Q: The target is large ribosomal subunit protein mL53 from Decapoda.

Target sequence: MALPFLYHGAITRSAGIFSALAKQCSLLSLKPVKKIEFTFDPFAENAVVVRNALDYFHQGKVRDTNPNCVVKTTIVNDRSESTILVKLVDDKKILFKANNLSTLDILVQYNHLVSSKAKAEESADIAKPKLTKSQKKR

Starting nanobody: QVQLVESGGGLVQAGGSLRLSCAASGSTFRLWTMGWYRQAPGKQRDFLAVIMFGEEPLYADSVKGRFTISRDNAKNTAYLQMNSLKVEDTAVYYCAAKERYSDRGSYWGQGTQVTVSS

A model of the two together, with the target as the first chain:
Amino acid sequence: MALPFLYHGAITRSAGIFSALAKQCSLLSLKPVKKIEFTFDPFAENAVVVRNALDYFHQGKVRDTNPNCVVKTTIVNDRSESTILVKLVDDKKILFKANNLSTLDILVQYNHLVSSKAKAEESADIAKPKLTKSQKKR
Amino acid sequence: QVQLVESGGGLVQAGGSLRLSCAASGSTFRLWTMGWYRQAPGKQRDFLAVIMFGEEPLYADSVKGRFTISRDNAKNTAYLQMNSLKVEDTAVYYCAAKERYSDRGSYWGQGTQVTVSS
Repeated sequence: MALPFLYHGAITRSAGIFSALAKQCSLLSLKPVKKIEFTFDPFAENAVVVRNALDYFHQGKVRDTNPNCVVKTTIVNDRSESTILVKLVDDKKILFKANNLSTLDILVQYNHLVSSKAKAEESADIAKPKLTKSQKKR
Repeated sequence: QVQLVESGGGLVQAGGSLRLSCAASGSTFRLWTMGWYRQAPGKQRDFLAVIMFGEEPLYADSVKGRFTISRDNAKNTAYLQMNSLKVEDTAVYYCAAKERYSDRGSYWGQGTQVTVSS
């Protein structure tokens, strides 16, 4: 039996592909996300990258970052390219096309483009007063 | 070699119910993705339902609420319970299976005919 293909970048070569995936998974946030949609043909070979990403986003700790985020899975039956569409709360959209990307590539890009927005807001919180609801009532 | 055999098709009156079975032989499908599709004469194959390990079942909008996919891992069998059948549900129904993380192709059954009369 050959080594499993799900390791494509062997741990010895990348010095810890599983550690890198775990780090990126710990950073995932749905807080700035209104809707995330996974589109793939579950019976096609080219869906594995997005199918694996779906598993990470369905983890309870990730879902708990925004329980109101709509997570949708759309099934196609034509072997078309698998995608992840992220609709942010400000209505901006980010589309990941999975051809030539690994699941790790997608998680890294997602964390740079999306999760970083949630962290920037939280890190500014230490020295400021209460602000949000009082301002809106005026 | 893996084989999928559909059964449970037949003639049924509109409003009636049928339960399709997809028995797998040659392998254990505990972690596999299992799905149901249908094809009416002259039309493209349509997705109906899928059950993926670790996920809730998913359905095409056209059958949501009427059809239910399930599996019995002890029997290596997937099921499609079809309720409130309509004439437009008349088709050949196919079972599909794929190993969860495999980059190999999928397996398909030979199909079972469902005919719904008004």

A: Every structure and binding outcome here is predicted from a modelled interface, not measured.

Q: Consider T33I with A96H in the nanobody. Does the pair raise, lower or preserve binding?

A: It lowers predicted binding sharply, so the starting design remains the incumbent. Binder Thr33 in CDR1 and Ala96 in CDR3 both rest against target Phe43. The mutant cannot be placed reliably, perhaps because larger side chains crowd that ring.

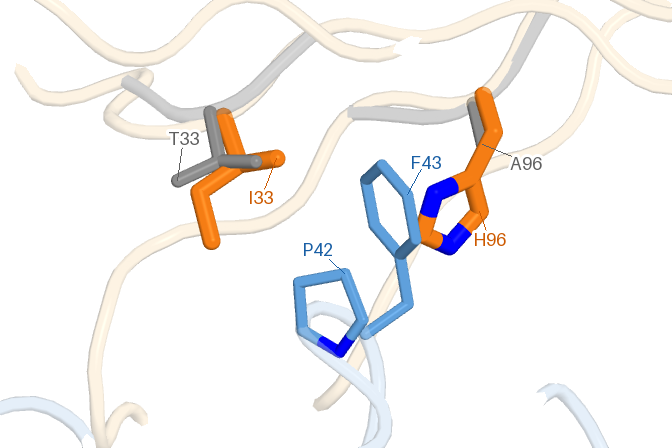
T33I and A96H overlaid on the earlier pose, with old side chains gray, new ones orange, and target Pro42 and Phe43 blue. The close-ups each come from a single predicted structure, whose polar contacts are dashed; the text goes by what most predictions agree on, which may be fewer bonds.

Q: Is L58I with D103Y affinity-enhancing, affinity-reducing or affinity-neutral?

A: Affinity-enhancing in the prediction, making this mutant the incumbent. In CDR2, Ile58 keeps leucine's contacts with target strand residues Thr73 and Ile75. In CDR3, Tyr103 grazes target Glu45, as aspartate does, and also Val48, while the binder's Gly105 backbone gains a hydrogen bond to that glutamate. Removing a negative charge beside it may help, but neither substitution is isolated.

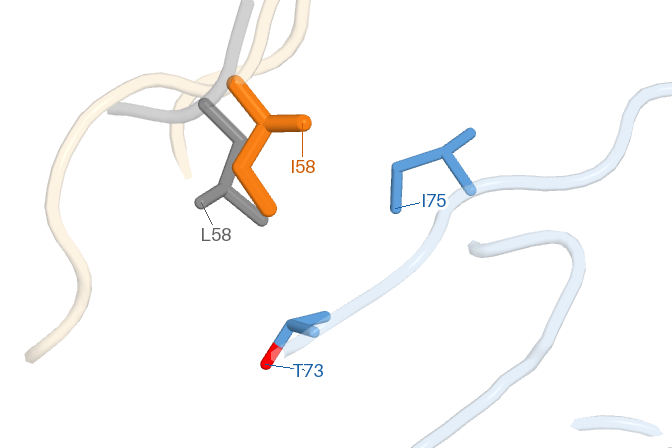
L58I beside target Thr73 and Ile75.

Q: Does R104T with S106A improve binding, or is it a liability?

A: Neither; it is predicted to be about neutral, and the incumbent stays. CDR3 position 104 only brushes target Glu45 either way. Binder Ala106 still touches target Phe43 but lacks serine's hydrogen bond to its backbone.

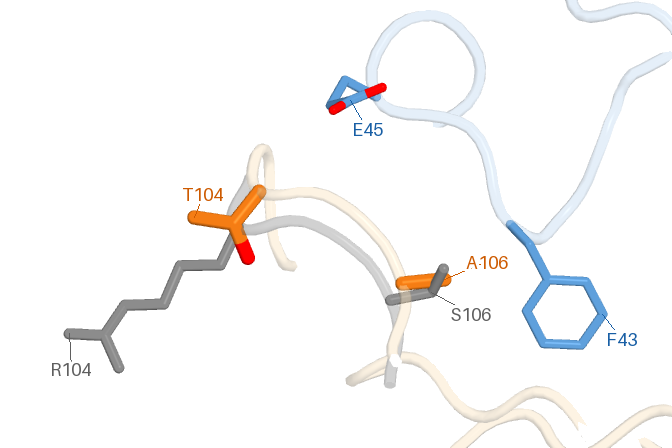
R104T and S106A near target Phe43 and Glu45.

Q: Does A96M with K98Y compromise recognition of the target?

A: Yes, predicted recognition suffers badly. Both original CDR3 residues contact target Phe43. The mutant binds in a different modelled pose, with Met96 lacking a stable partner and Tyr98 against target Arg51. Methionine may be too bulky here.

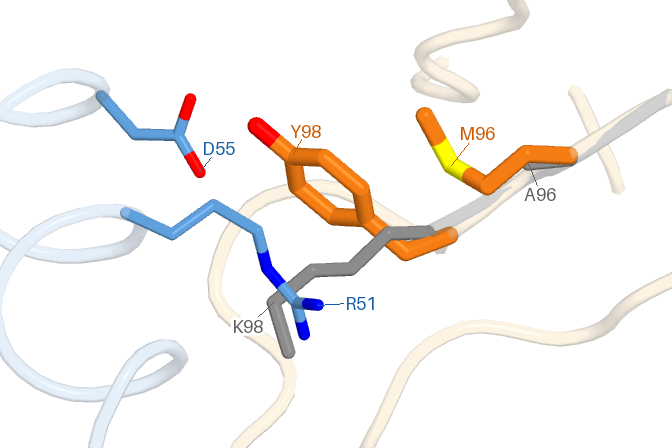
A96M and K98Y near target Arg51 and Asp55, with the old binder overlaid on the new pose.

Q: Does E55I with K98Y raise, lower or preserve binding?

A: It raises predicted binding, and both substitutions carry forward. In CDR2, Ile55 keeps contact with target Leu54 and His58, giving up a hydrogen bond to the histidine. Binder Tyr98 reaches target Pro42 and Arg51 as well as Phe43. Nonpolar and aromatic surfaces plausibly suit these patches, though their contributions cannot be separated.

The pose also shifts. Binder Gly54 and Tyr101 gain backbone hydrogen bonds to target His58 and Asp55 respectively, and Tyr101 meets target Tyr56. Target Arg51 loses its contacts with binder Met52 and Phe53, but escapes the like charge of binder Arg100.

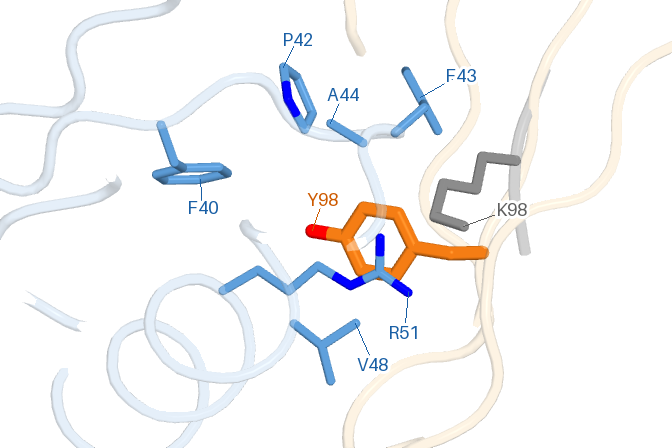
K98Y among target Phe40, Pro42, Phe43 and Arg51.

Q: How would you categorise S102D with S106A?

A: Strongly affinity-reducing, by prediction. Binder Asp102 touches target Tyr7 instead of making serine's backbone bond to Asn52. Binder Ala106 loses the hold on target Phe43 and Arg51. As the pose moves, binder Tyr101 loses its bond to target Asp55, and Tyr103 leaves target Phe18, suggesting a wider disturbance of CDR3.

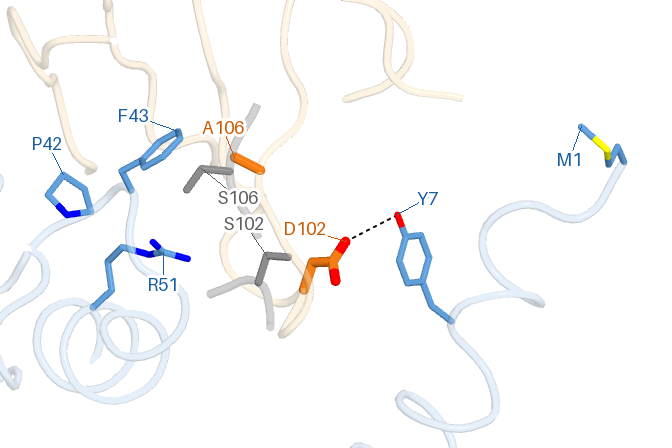
S102D and S106A with target Tyr7, Phe43 and Arg51.

Q: Is the combination of M52F, I55D and Y101G an improvement or a liability?

A: A predicted liability. Binder Phe52 adds target Thr73 and Ile75 to its Phe40 contact, but Asp55 on the binder loses target Leu54. Gly101 keeps its backbone bond while forfeiting tyrosine's packing against target Asp55 and Tyr56 and its hydrogen bond to Gln59. Binder Arg100's salt bridge to target Asp55 and Gly54's bond to target His58 also go. The losses apparently outweigh the gain.

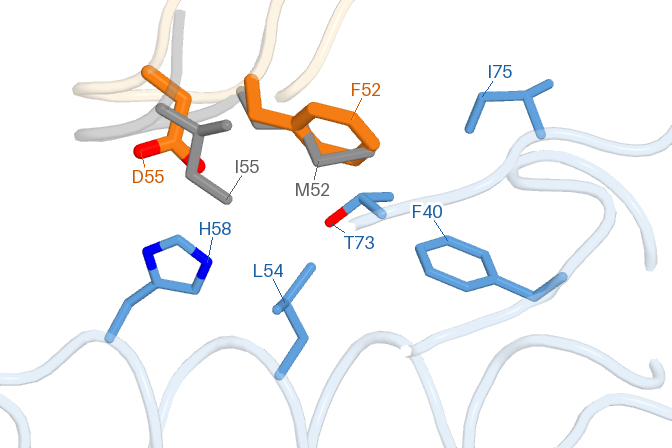
M52F and I55D with target Phe40, Leu54, His58, Thr73 and Ile75.

Q: Does Y98H with Y103L compromise recognition?

A: Yes, severely in the model. Binder His98 hydrogen-bonds to target Arg51 but no longer reaches Pro42, while Leu103 touches target Ile17 and Asn52 besides Phe18. The framework gains contacts, yet binder Met52 leaves target Phe40, and Ser102 and Ser106 lose their bonds to target Asn52 and Phe43. New contacts seem not to replace these.

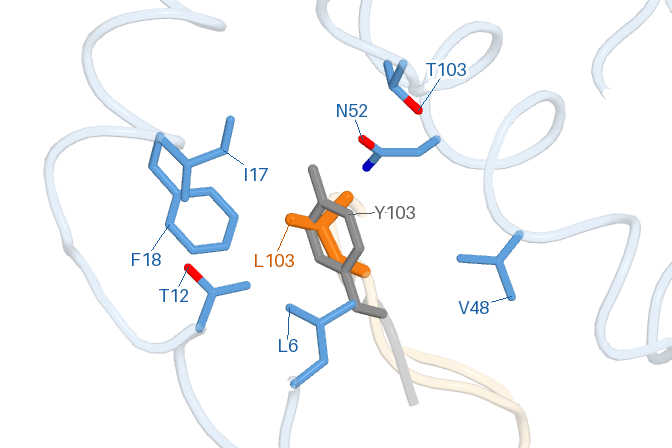
Y103L near target Ile17, Phe18 and Asn52.

Q: Consider F53I, G105S and S106N. What happens to binding?

A: It is predicted to fall steeply. Binder position 53 skims target His58 either way, Asn106 reproduces serine's contacts, and Tyr37 gains a hydrogen bond to target Asp41. Ser105, however, loses glycine's backbone bond to target Arg51. The loop may need glycine's flexibility, though the contacts hardly explain so large a drop.

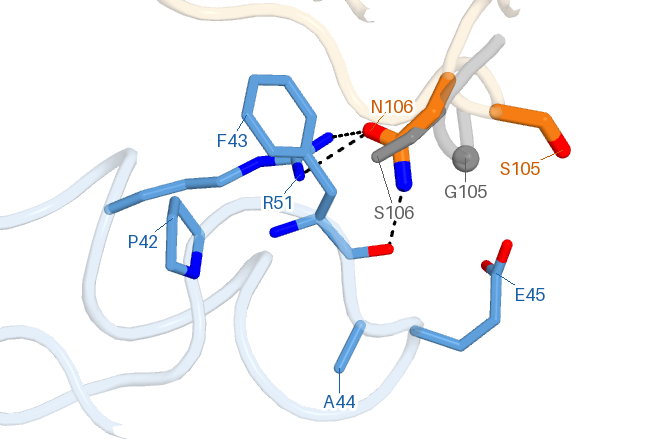
G105S and S106N near target Phe43, Glu45 and Arg51.

Q: Which category fits T33I with G35M?

A: Strongly affinity-reducing, as computed. In CDR1, Thr33 lies against target Phe43 and Gly35 just reaches it. No dependable pose emerges for the mutant, again suggesting little room around that ring.

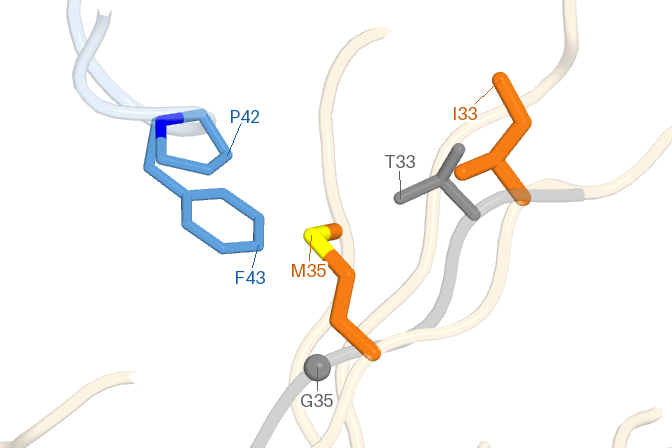
T33I and G35M beside target Pro42 and Phe43.

Q: Does Y103L with S106A improve binding, or is it a liability?

A: It's a liability in the prediction. Binder Leu103 retains target Phe18 and adds Asn52, but Ala106 cannot make serine's hydrogen bonds to target Phe43 and Arg51. Binder Ser102 also loses its bond to target Asn52, and framework bonds rearrange around target Asp41 and Asn77. Weaker polar anchoring of CDR3 is a plausible cause.

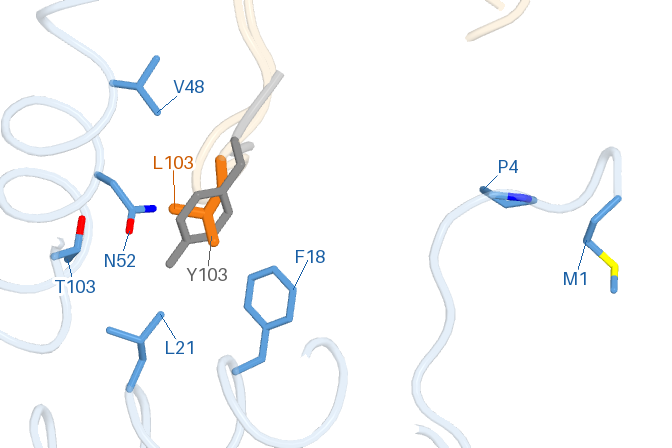
Y103L with target Phe18, Val48 and Asn52.

Q: Does M52F with Y98F compromise recognition?

A: Yes, predicted recognition is far poorer. In the incumbent, Met52 contacts target Phe40, and Tyr98 spans target Pro42, Phe43 and Arg51. The mutant has no trustworthy pose, so the cause could be the rigid ring at 52, the missing hydroxyl at 98, or both.

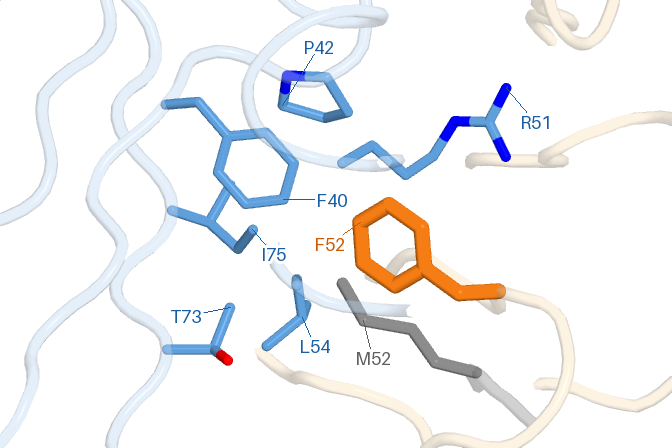
M52F among target Phe40, Arg51, Thr73 and Ile75.

Q: Do G54R, Y101N and S102P together raise, lower or preserve binding?

A: They lower modelled binding greatly. Binder Arg54 loses glycine's backbone bond to target His58, while Asn101 and Pro102 let go of target Asn52, Asp55, Tyr56 and Gln59. The pose shifts, and binder Tyr98 leaves target Pro42. Removing an aromatic ring and constraining the backbone with proline may unseat CDR3.

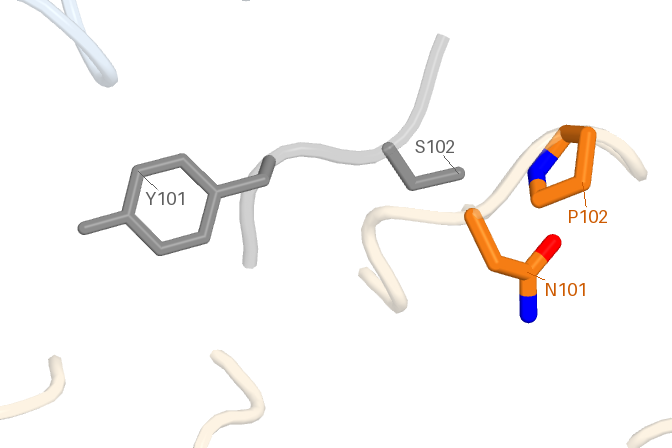
Y101N and S102P, with the old binder overlaid on the new pose and no target residue close enough to draw.

Q: How would you categorise A96I with Y101G?

A: Heavily affinity-reducing in the model, with no reliable placement. Isoleucine adds bulk where binder Ala96 meets target Phe43, and glycine removes the ring lying against target Asp55 and Tyr56. Either could be responsible.

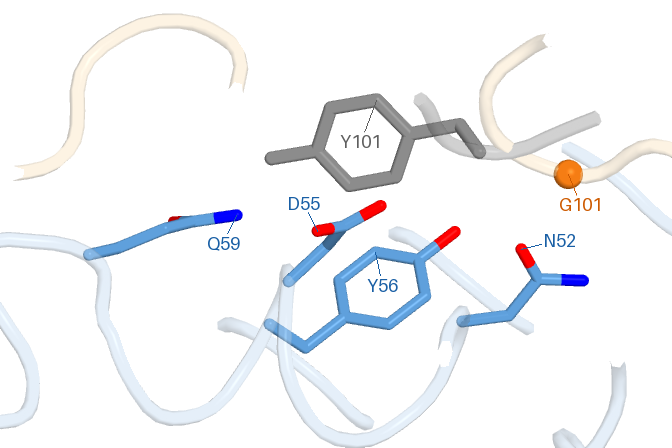
Y101G beside target Asn52, Asp55, Tyr56 and Gln59.

Q: Are M34A, G54R and Y103E together an improvement or a liability?

A: They improve predicted binding, and this mutant becomes the incumbent. Binder position 34 only grazes target Phe43 before and after. Arg54 gives up the backbone bond to target His58, and Glu103 exchanges packing against target Phe18 for faint contact with Val48 and Asn52. Binder Tyr101 also loses its backbone bond to target Asp55. These contacts do not explain the gain.

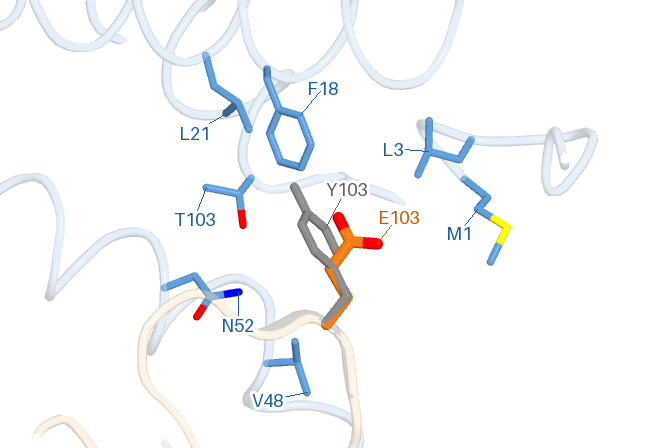
Y103E near target Phe18, Val48 and Asn52.

Q: Does I58V with S106A compromise recognition?

A: Yes, predicted recognition declines. The binder's shorter Val58 keeps target Ile75 but misses Thr73. Ala106 loses the hydrogen bonds to target Phe43 and Arg51, and binder Gly105 loses its bond to that arginine. Both truncations may contribute.

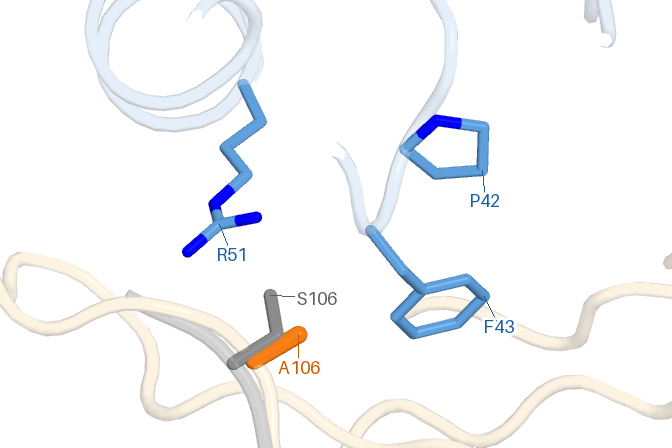
S106A beside target Pro42, Phe43 and Arg51.

Q: Consider E56L with Y98I. Does binding rise, fall or hold?

A: It is predicted to fall. Binder position 56 has no lasting contact in either form. Ile98 keeps target Phe43 and Arg51 but loses Pro42, which binder Val50 picks up. Binder Tyr101, Ser102 and Arg104 lose contacts along the target helix, suggesting that Tyr98 helps position CDR3.

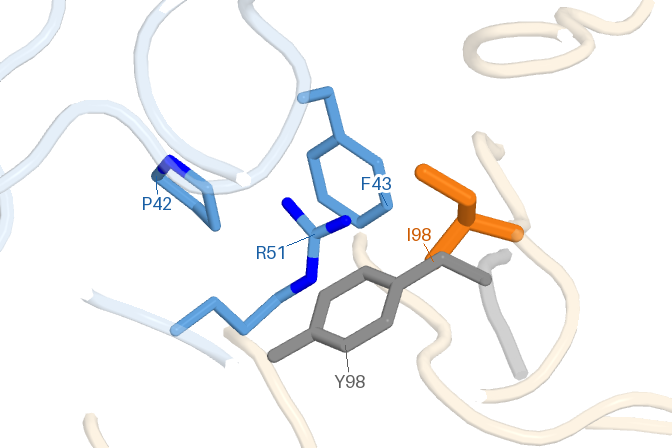
Y98I beside target Pro42, Phe43 and Arg51.

Q: Which design is best overall?

A: The incumbent, carrying M34A, G54R, E55I, L58I, K98Y and D103E relative to the start. It is predicted to bind far better than the starting nanobody, with a confidently modelled interface.

Its sequence: QVQLVESGGGLVQAGGSLRLSCAASGSTFRLWTAGWYRQAPGKQRDFLAVIMFRIEPIYADSVKGRFTISRDNAKNTAYLQMNSLKVEDTAVYYCAAYERYSERGSYWGQGTQVTVSS

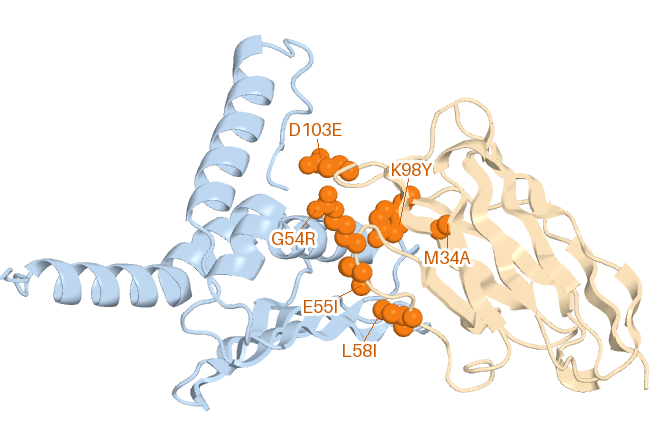
The final complex, with the target pale blue, the binder pale orange and the substituted side chains as orange spheres.

Q: What does this target want from a binder?

A: The predictions favor a close-fitting pocket for target Phe43, lined by binder Thr33, Tyr37, Val50, Ala96, Tyr98, Ser106 and Trp108. Beside it they favor nonpolar side chains: binder Met52 against target Phe40, Ile55 against target Leu54 and His58, and Phe47 and Ile58 against target Ile75.

Along the target helix, they favor Arg100 pairing with target Asp55, an aromatic Tyr101 against target Tyr56, and a CDR3 backbone able to hydrogen-bond to target Arg51 and Asn52. Binder Ser106 looks dispensable early on, but once it also bonds to target Arg51, every mutant replacing it fares worse.

They disfavor added bulk at binder positions 33, 35 and 96, phenylalanine at 52, and replacing Tyr98, Tyr101, Ser102 or Gly105. Since every mutant combines substitutions, each single-position preference remains an inference.